# Point mutations in a nanobody designed against a Spirosomataceae antibiotic biosynthesis monooxygenase

Target monooxygenase, possibly a single domain of the protein: MITLIATITAKKDAVEAVKAALLNLVKHTIEEPGNIQYVLHQEIENPNIFRFYEQFKDQAAFEYHGQQPYIKAMASNAHLMEKPTVLTFLDLV

Starting nanobody (VHH): QVQLQESGGGLVQAGGSLRLSCTASGRTLGISAMGWFRQAPGKEREFVATVWLSDGDTDYADSVKGRFTISRDNAKNTVYLQMNSLKPEDTAVYYCAAAGFYSGFGDDLYDYWGQGTQVTVSS

The two are predicted to dock like this:
């Protein structure tokens, strides 16, 4: 099982556009056969910061997610981002 | 963490060719693209080429189109930059870079960088 937090930091003038794009990712990703969880959060104090809690069945399911057209399409939003996306992989303790 | 290791740099005469390699090691899960940037003395770092690891789609700086080719070997976690018809203005330190999922190409927002390899093109 693959578990991670993805942190996406929008430019402050692009928060609503980024939120809409990320909600579109939620819509498509939850239909993937290997997706277990895909939950989007927005920071309360820093609303330009979004965090995904993500779980996938295995490495193949996570790689499948990364190959989808809606993931590749996120590249067109690079100009809206303040920082590169950070992926933090987790183990259950 | 991902470590990127470049190789293949060196000295070559104008009109010659070099092939750079970059191998990713460590936690490579979630890397979606790899590419090359270069920095000449006294200049800002500039984009050279990138490749999507899932489908092999590529992009190039205008200054290198038709002369440079980026390719991948996913089994080896390696990308290559074939540099043909080299010019003195191609002289630079070449850096390998990698981006994770959800990152884009267009703003040079890359998570991981190599140490660089020197390419020197003599006239």
């Amino acid at each position: 099982m693959i578990t991670l937090i993805a942190t996406i930091t929008a430019k402050k003038d692009a928060v609503e556009a980024v939120k809409a794009a990320l909600l579109n990712l939620v819509k498509h990703t939850i239909e993937e056969p290997g997706n277990i969880q895909y939950v989007l959060h927005q920071e309360i104090e820093n609303p330009n910061i979004f965090r995904f809690y993500e779980q996938f069945k295995d490495q193949a399911a996570f790689e499948y997610h990364g190959q989808q057209p809606y993931i590749k399409a996120m590249a067109s939003n690079a100009h809206l981002m303040e920082k590169p996306t950070v992926l933090t992989f987790l183990d259950l303790v | 963490q991902v470590q990127l290791q470049e190789s293949g740099g060196g000295l070559v005469q104008a009109g010659g060719s070099l092939r750079l390699s970059c191998t990713a090691s460590g936690r490579t899960l979630g890397i979606s693209a790899m590419g090359w940037f270069r920095q000449a003395p006294g200049k800002e770092r500039e984009f050279v080429a990138t490749v999507w690891l899932s489908d092999g789609d590529t992009d190039y700086a205008d200054s290198v189109k038709g002369r440079f080719t980026i390719s991948r070997d996913n089994a080896k976690n390696t990308v290559y930059l074939q540099m043909n018809s080299l010019k003195p203005e191609d002289t630079a330190v070449y850096y390998c870079a990698a981006a994770g999922f959800y990152s884009g190409f267009g703003d040079d927002l890359y998570d991981y960088w190599g140490q660089g390899t020197q390419v020197t093109v003599s006239s």

The site combines target helices (including L25, F62, H65, I71 and K72), strands (including A6, Y38, E54, L87 and F89) and the loop from M81 to T85. Numbering is sequential along each chain and follows no antibody scheme. All structures and changes in binding are computed, and none has been checked by experiment.

1. S103N lengthens a polar side chain in CDR3 of the starting nanobody, which has no reliable placement on the target. The design is expected to be a stronger binder and becomes the incumbent, on which further mutations are made. N103 rests against target P84 and T85 and hydrogen-bonds to the backbone and side chain of T85, probably helping to anchor CDR3.

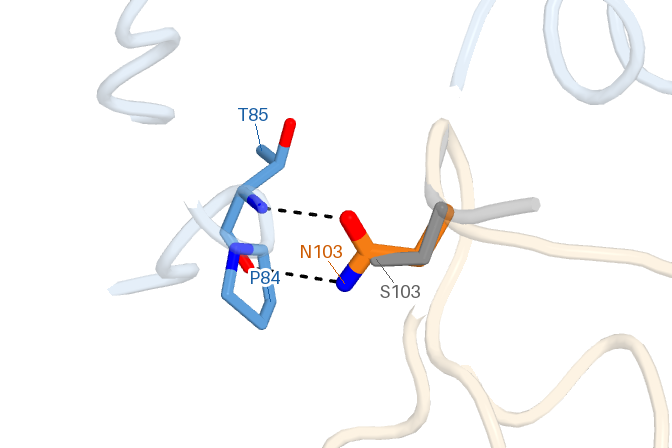
S103N beside target P84 and T85, with the old side chain in gray, the new one in orange and target residues in blue. Here and below, any dashes link polar atoms that lie close in one sampled model; the discussion ignores those that don't recur across predictions.

2. L109M replaces a CDR3 leucine that lies against target P84. The design scores below the incumbent, so L109 stays. No dependable pose emerges, which leaves the cause uncertain, although flexible methionine may brace the loop less well than leucine.

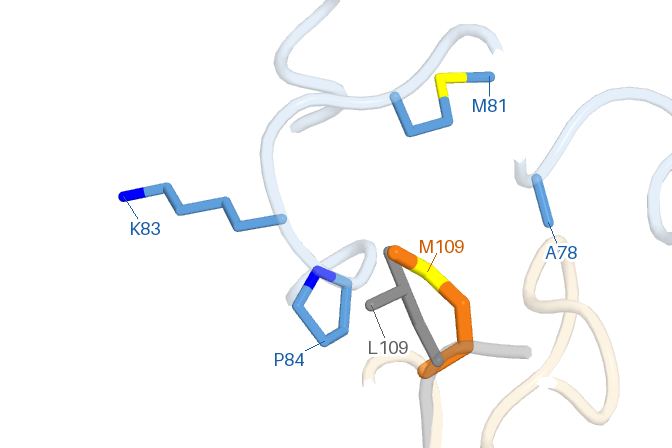
L109M with target A78, M81, K83 and P84.

3. Y102L alters a CDR3 tyrosine that contacts target A6, L25, I71, T85 and L87 and hydrogen-bonds to Y38, E54 and H65. Predicted binding is essentially unchanged, and Y102 is retained. Leucine forgoes the hydrogen bonds and meets target I8, L25, M74 and T85. Nonpolar packing may compensate, particularly since polar groups must shed water before they can bond inside a pocket.

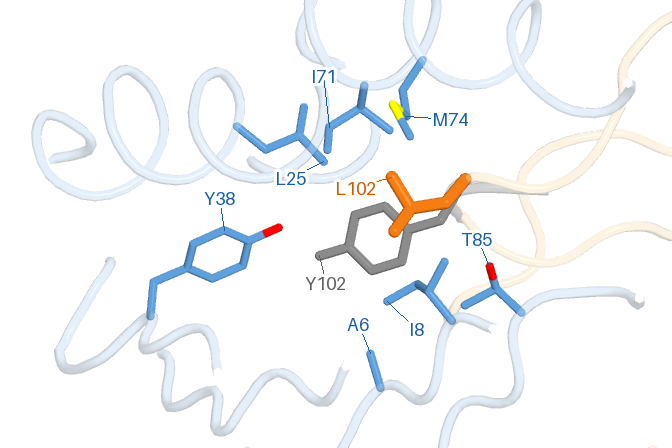
Y102L among target A6, I8, L25, Y38, I71, M74 and T85.

4. G30D adds an acidic side chain in CDR1, where glycine only grazes target F62. The design underperforms severely in silico and is dropped. It cannot be placed reliably on the target. Aspartate may be unwelcome beside an aromatic surface, or the loop may need glycine's backbone freedom.

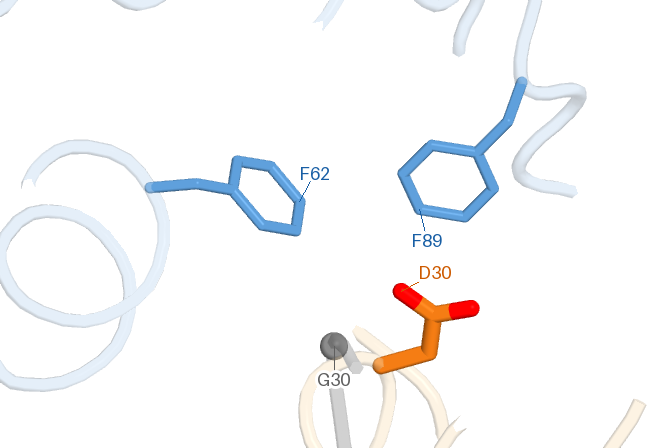
G30D overlaid on the earlier design's pose, near target F62 and F89.

5. G100D makes the same exchange in CDR3, at a glycine with no persistent target contact. The mutation is predicted to boost binding and is carried forward. D100 now touches target L87. The added contact may help, as may the stiffening of a loop that must otherwise become ordered on binding.

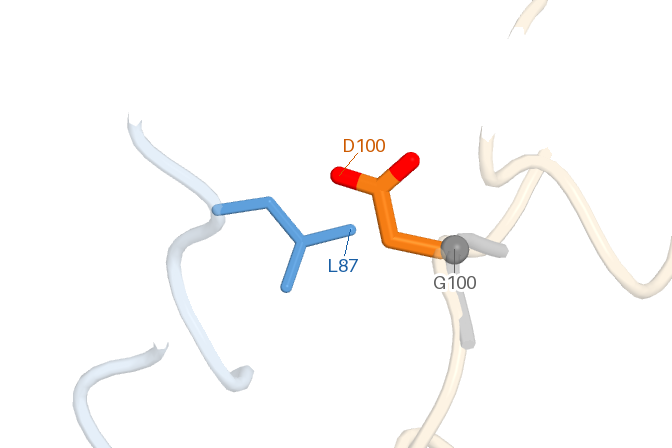
G100D next to target L87.

6. L109I substitutes an isomer for the CDR3 leucine, which now contacts target K83 and P84. The design scores far below the incumbent and is discarded. As with methionine, the pose becomes uncertain. Hydrophobicity alone thus seems insufficient here, and leucine's particular shape probably matters.

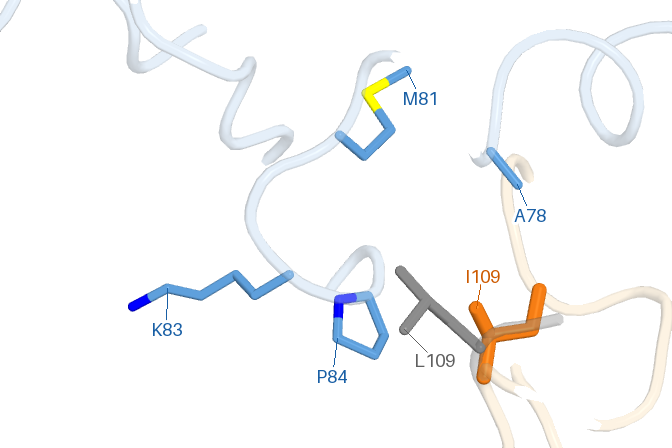
L109I with target A78, M81, K83 and P84.

7. D100W puts a bulky indole in place of the CDR3 aspartate that touches target L87. This design is expected to be a much weaker binder, and D100 remains. No trustworthy pose is available to explain the loss, but the space beside target L87 may be too small for tryptophan.

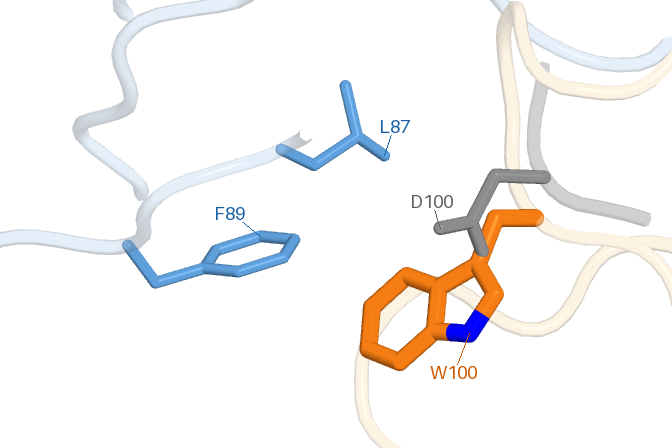
D100W near target L87 and F89.

8. F101L trims a CDR3 side chain whose ring lies against F62, H65 and G66 on a target helix. The design greatly outperforms the incumbent in silico and replaces it. L101 keeps target F62 and G66 and exchanges H65 for I71. Binder R27 and D100 gain hydrogen bonds to the backbone of target L87, and binder Y102 gains packing against target Y38. The smaller side chain plausibly lets neighboring residues settle closer.

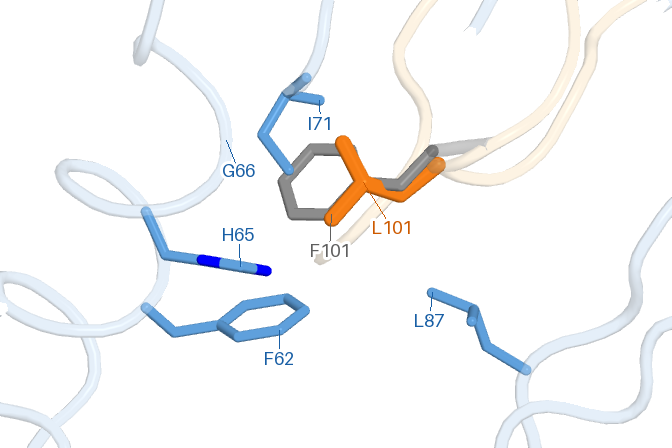
F101L with target F62, H65, G66, I71 and L87.

9. D108W enlarges a CDR3 residue that only brushes target A75 and A78. The mutation is predicted to diminish binding sharply and is rejected. W108 finds no lasting contact. Binder N103 and L109 gain interactions with target T85 and A78, respectively, but the hydrogen bonds to the target L87 backbone disappear and binder F105 leaves target K72. The indole may distort CDR3 while contributing nothing itself.

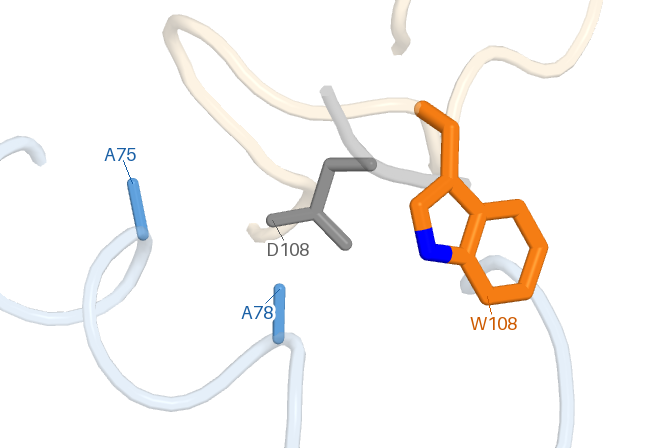
D108W beside target A75 and A78.

10. N103S restores the original CDR3 serine where asparagine contacts target P84 and T85 and bonds to the T85 backbone. The reversion scores below the incumbent, so N103 is kept. Serine hydrogen-bonds to both backbone and side chain of target T85 but lacks the packing. Despite new contacts with target I8 and A78, the bonds to target L87 vanish and binder L101 loses target I71. Asparagine's advantage therefore seems to lie in its fit more than in hydrogen bonding to T85.

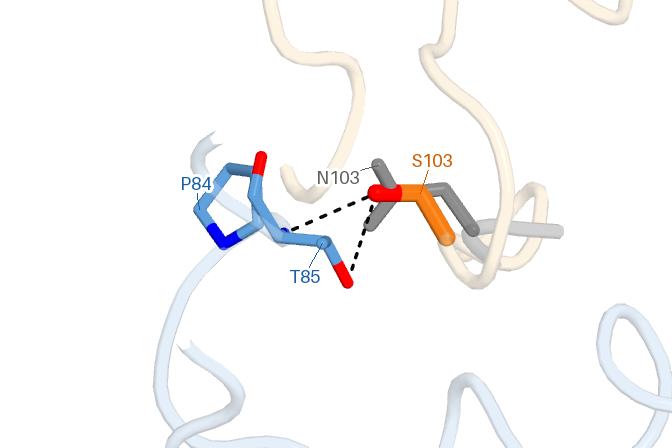
N103S with target P84 and T85.

11. D108E extends the CDR3 aspartate at the fringe of target A75 and A78 while conserving its charge. The design scores about level with the incumbent, and D108 stays. E108 reaches target A78 without evident benefit, suggesting a peripheral position that accepts either acid more readily than a large aromatic.

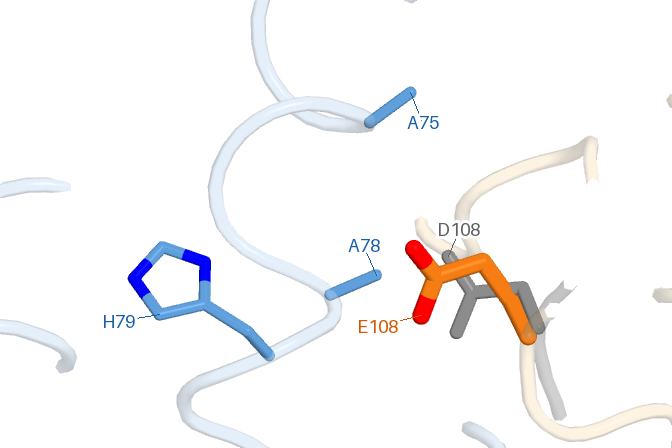
D108E near target A75, A78 and H79.

12. L101Y returns a ring to the CDR3 position where leucine meets target F62, G66 and I71. The design underperforms by a wide margin in silico and is set aside. Y101 keeps those contacts and adds target H65. Binder Y102 trades packing on target Y38 for M74, binder N103 gains a bond to target T85, and the bonds to the target L87 backbone are lost. The resemblance to F101 suggests that a ring here props the interface apart.

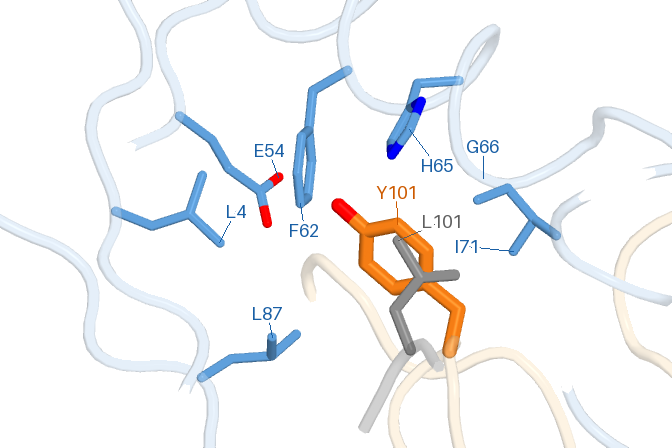
L101Y among target L4, E54, F62, H65, G66, I71 and L87.

13. D111N neutralizes a CDR3 aspartate that sits against target P84. The result is expected to be a stronger binder and becomes the incumbent. N111 exchanges that contact for a hydrogen bond to the backbone of target T85. Unlike a carboxylate, an amide can donate to a backbone carbonyl, which may explain the gain.

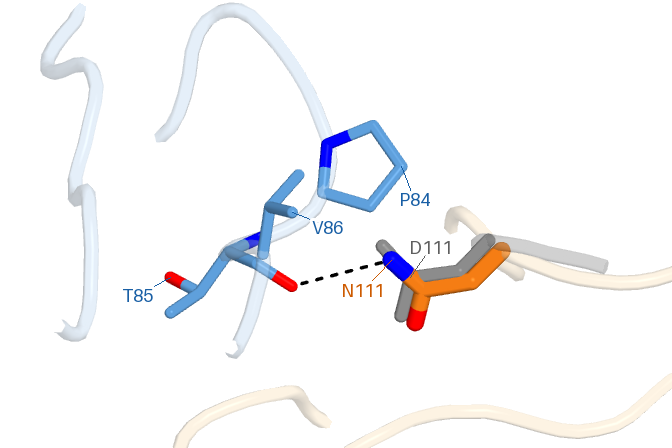
D111N alongside target P84, T85 and V86.

14. N111I swaps the CDR3 amide bonded to the target T85 backbone for a branched hydrocarbon. It is predicted to diminish binding greatly, and N111 is retained. I111 lies against target P84 and V86, but its side chain cannot hydrogen-bond. Binder W52, F105 and L109 also lose target I71, K72 and K83, respectively. The polar link probably helps to position the wider interface.

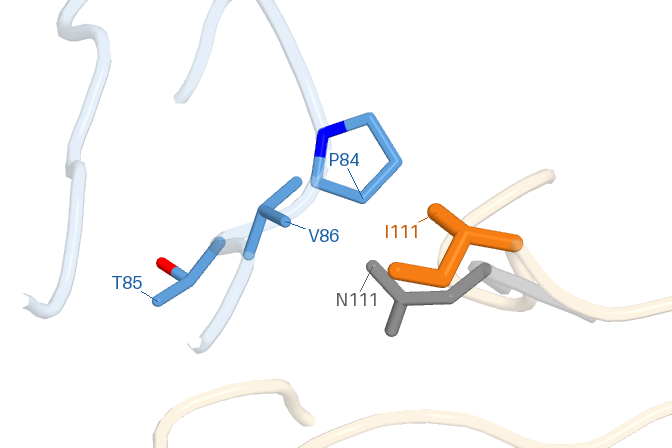
N111I alongside target P84, T85 and V86.

15. R27F introduces an aromatic ring in CDR1, where arginine leans on target F89. The design scores below the incumbent and is not adopted. F27 still meets F89, but binder W52 loses target I71, and binder D55 and F105 lose packing against target K72. The local contact does not explain the result, though the losses elsewhere may reflect a tilt of the nanobody.

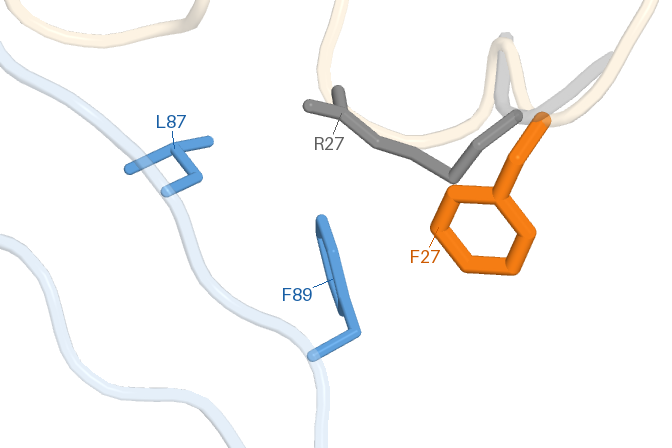
R27F with target L87 and F89.

16. Y102R places a positive charge at the CDR3 tyrosine, which is surrounded by target A6, L25, I71, T85 and L87 and bonded to Y38, E54 and H65. A far weaker binder is expected, so Y102 stays. The model yields no reliable pose. Since leucine is tolerated in design 3, burying a long, charged side chain is a likelier cause than losing the tyrosine's hydrogen bonds.

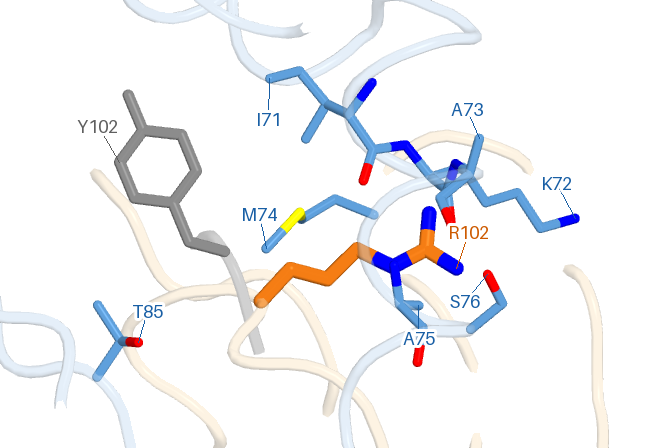
Y102R overlaid on the earlier design's pose, with target I71 to S76 and T85.

17. D100E lengthens the CDR3 aspartate resting against target L87. The design underperforms in silico, and D100 is kept. E100 touches L87 and bonds to its backbone, while binder L109 gains target A78. However, binder W52, D55 and Y102 lose packing against target I71, K72 and H65, respectively. Accommodating the longer acid appears to cost more elsewhere than it gains locally.

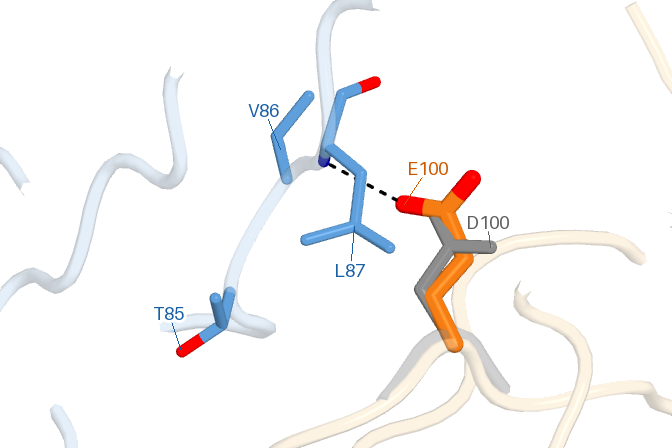
D100E beside target T85, V86 and L87.

The best overall is design 13, G100D/F101L/S103N/D111N. It has a confidently modelled interface and is expected to be a much stronger binder than the starting nanobody.

Final sequence: QVQLQESGGGLVQAGGSLRLSCTASGRTLGISAMGWFRQAPGKEREFVATVWLSDGDTDYADSVKGRFTISRDNAKNTVYLQMNSLKPEDTAVYYCAAADLYNGFGDDLYNYWGQGTQVTVSS

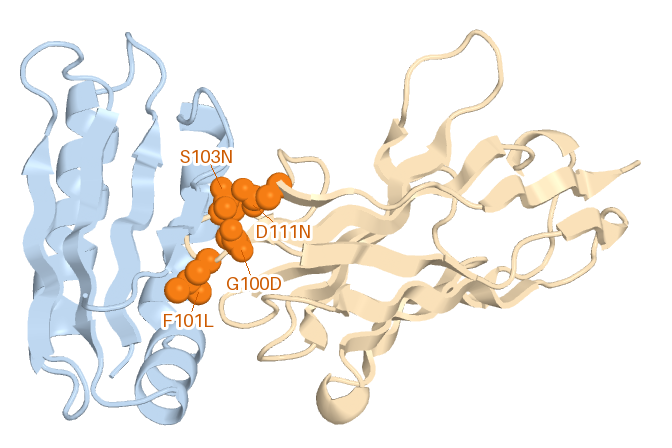
The final complex, with the target in pale blue, the binder in pale orange and side chains that differ from the start as orange spheres.

The predictions favor an interface carried by CDR3. Binder position 102 fills the pocket around target L25, Y38 and T85 and suits an uncharged, largely hydrophobic residue, either tyrosine or, in the one background tested, leucine. Position 101 prefers leucine to an aromatic against target F62, G66 and I71, and position 100 prefers a short aspartate beside target L87. Asparagines at 103 and 111 supply neutral hydrogen-bonding partners for the target T85 backbone, while leucine at 109 fits against target K83 and P84.

Around this core, binder R27 and L29 cover target F89, binder W52 lies on target I71, K72 and A75, and binder D55 and D57 form salt bridges with target K72. Of these binder residues, only R27 is tested by mutation, and it is preferred to phenylalanine.

The predictions disfavor tryptophan at binder 100 or 108, glutamate at 100, arginine at 102, aspartate at 30, isoleucine at 111, and even methionine or isoleucine at 109. They favor modestly sized side chains that fit locally while leaving the rest of the interface seated.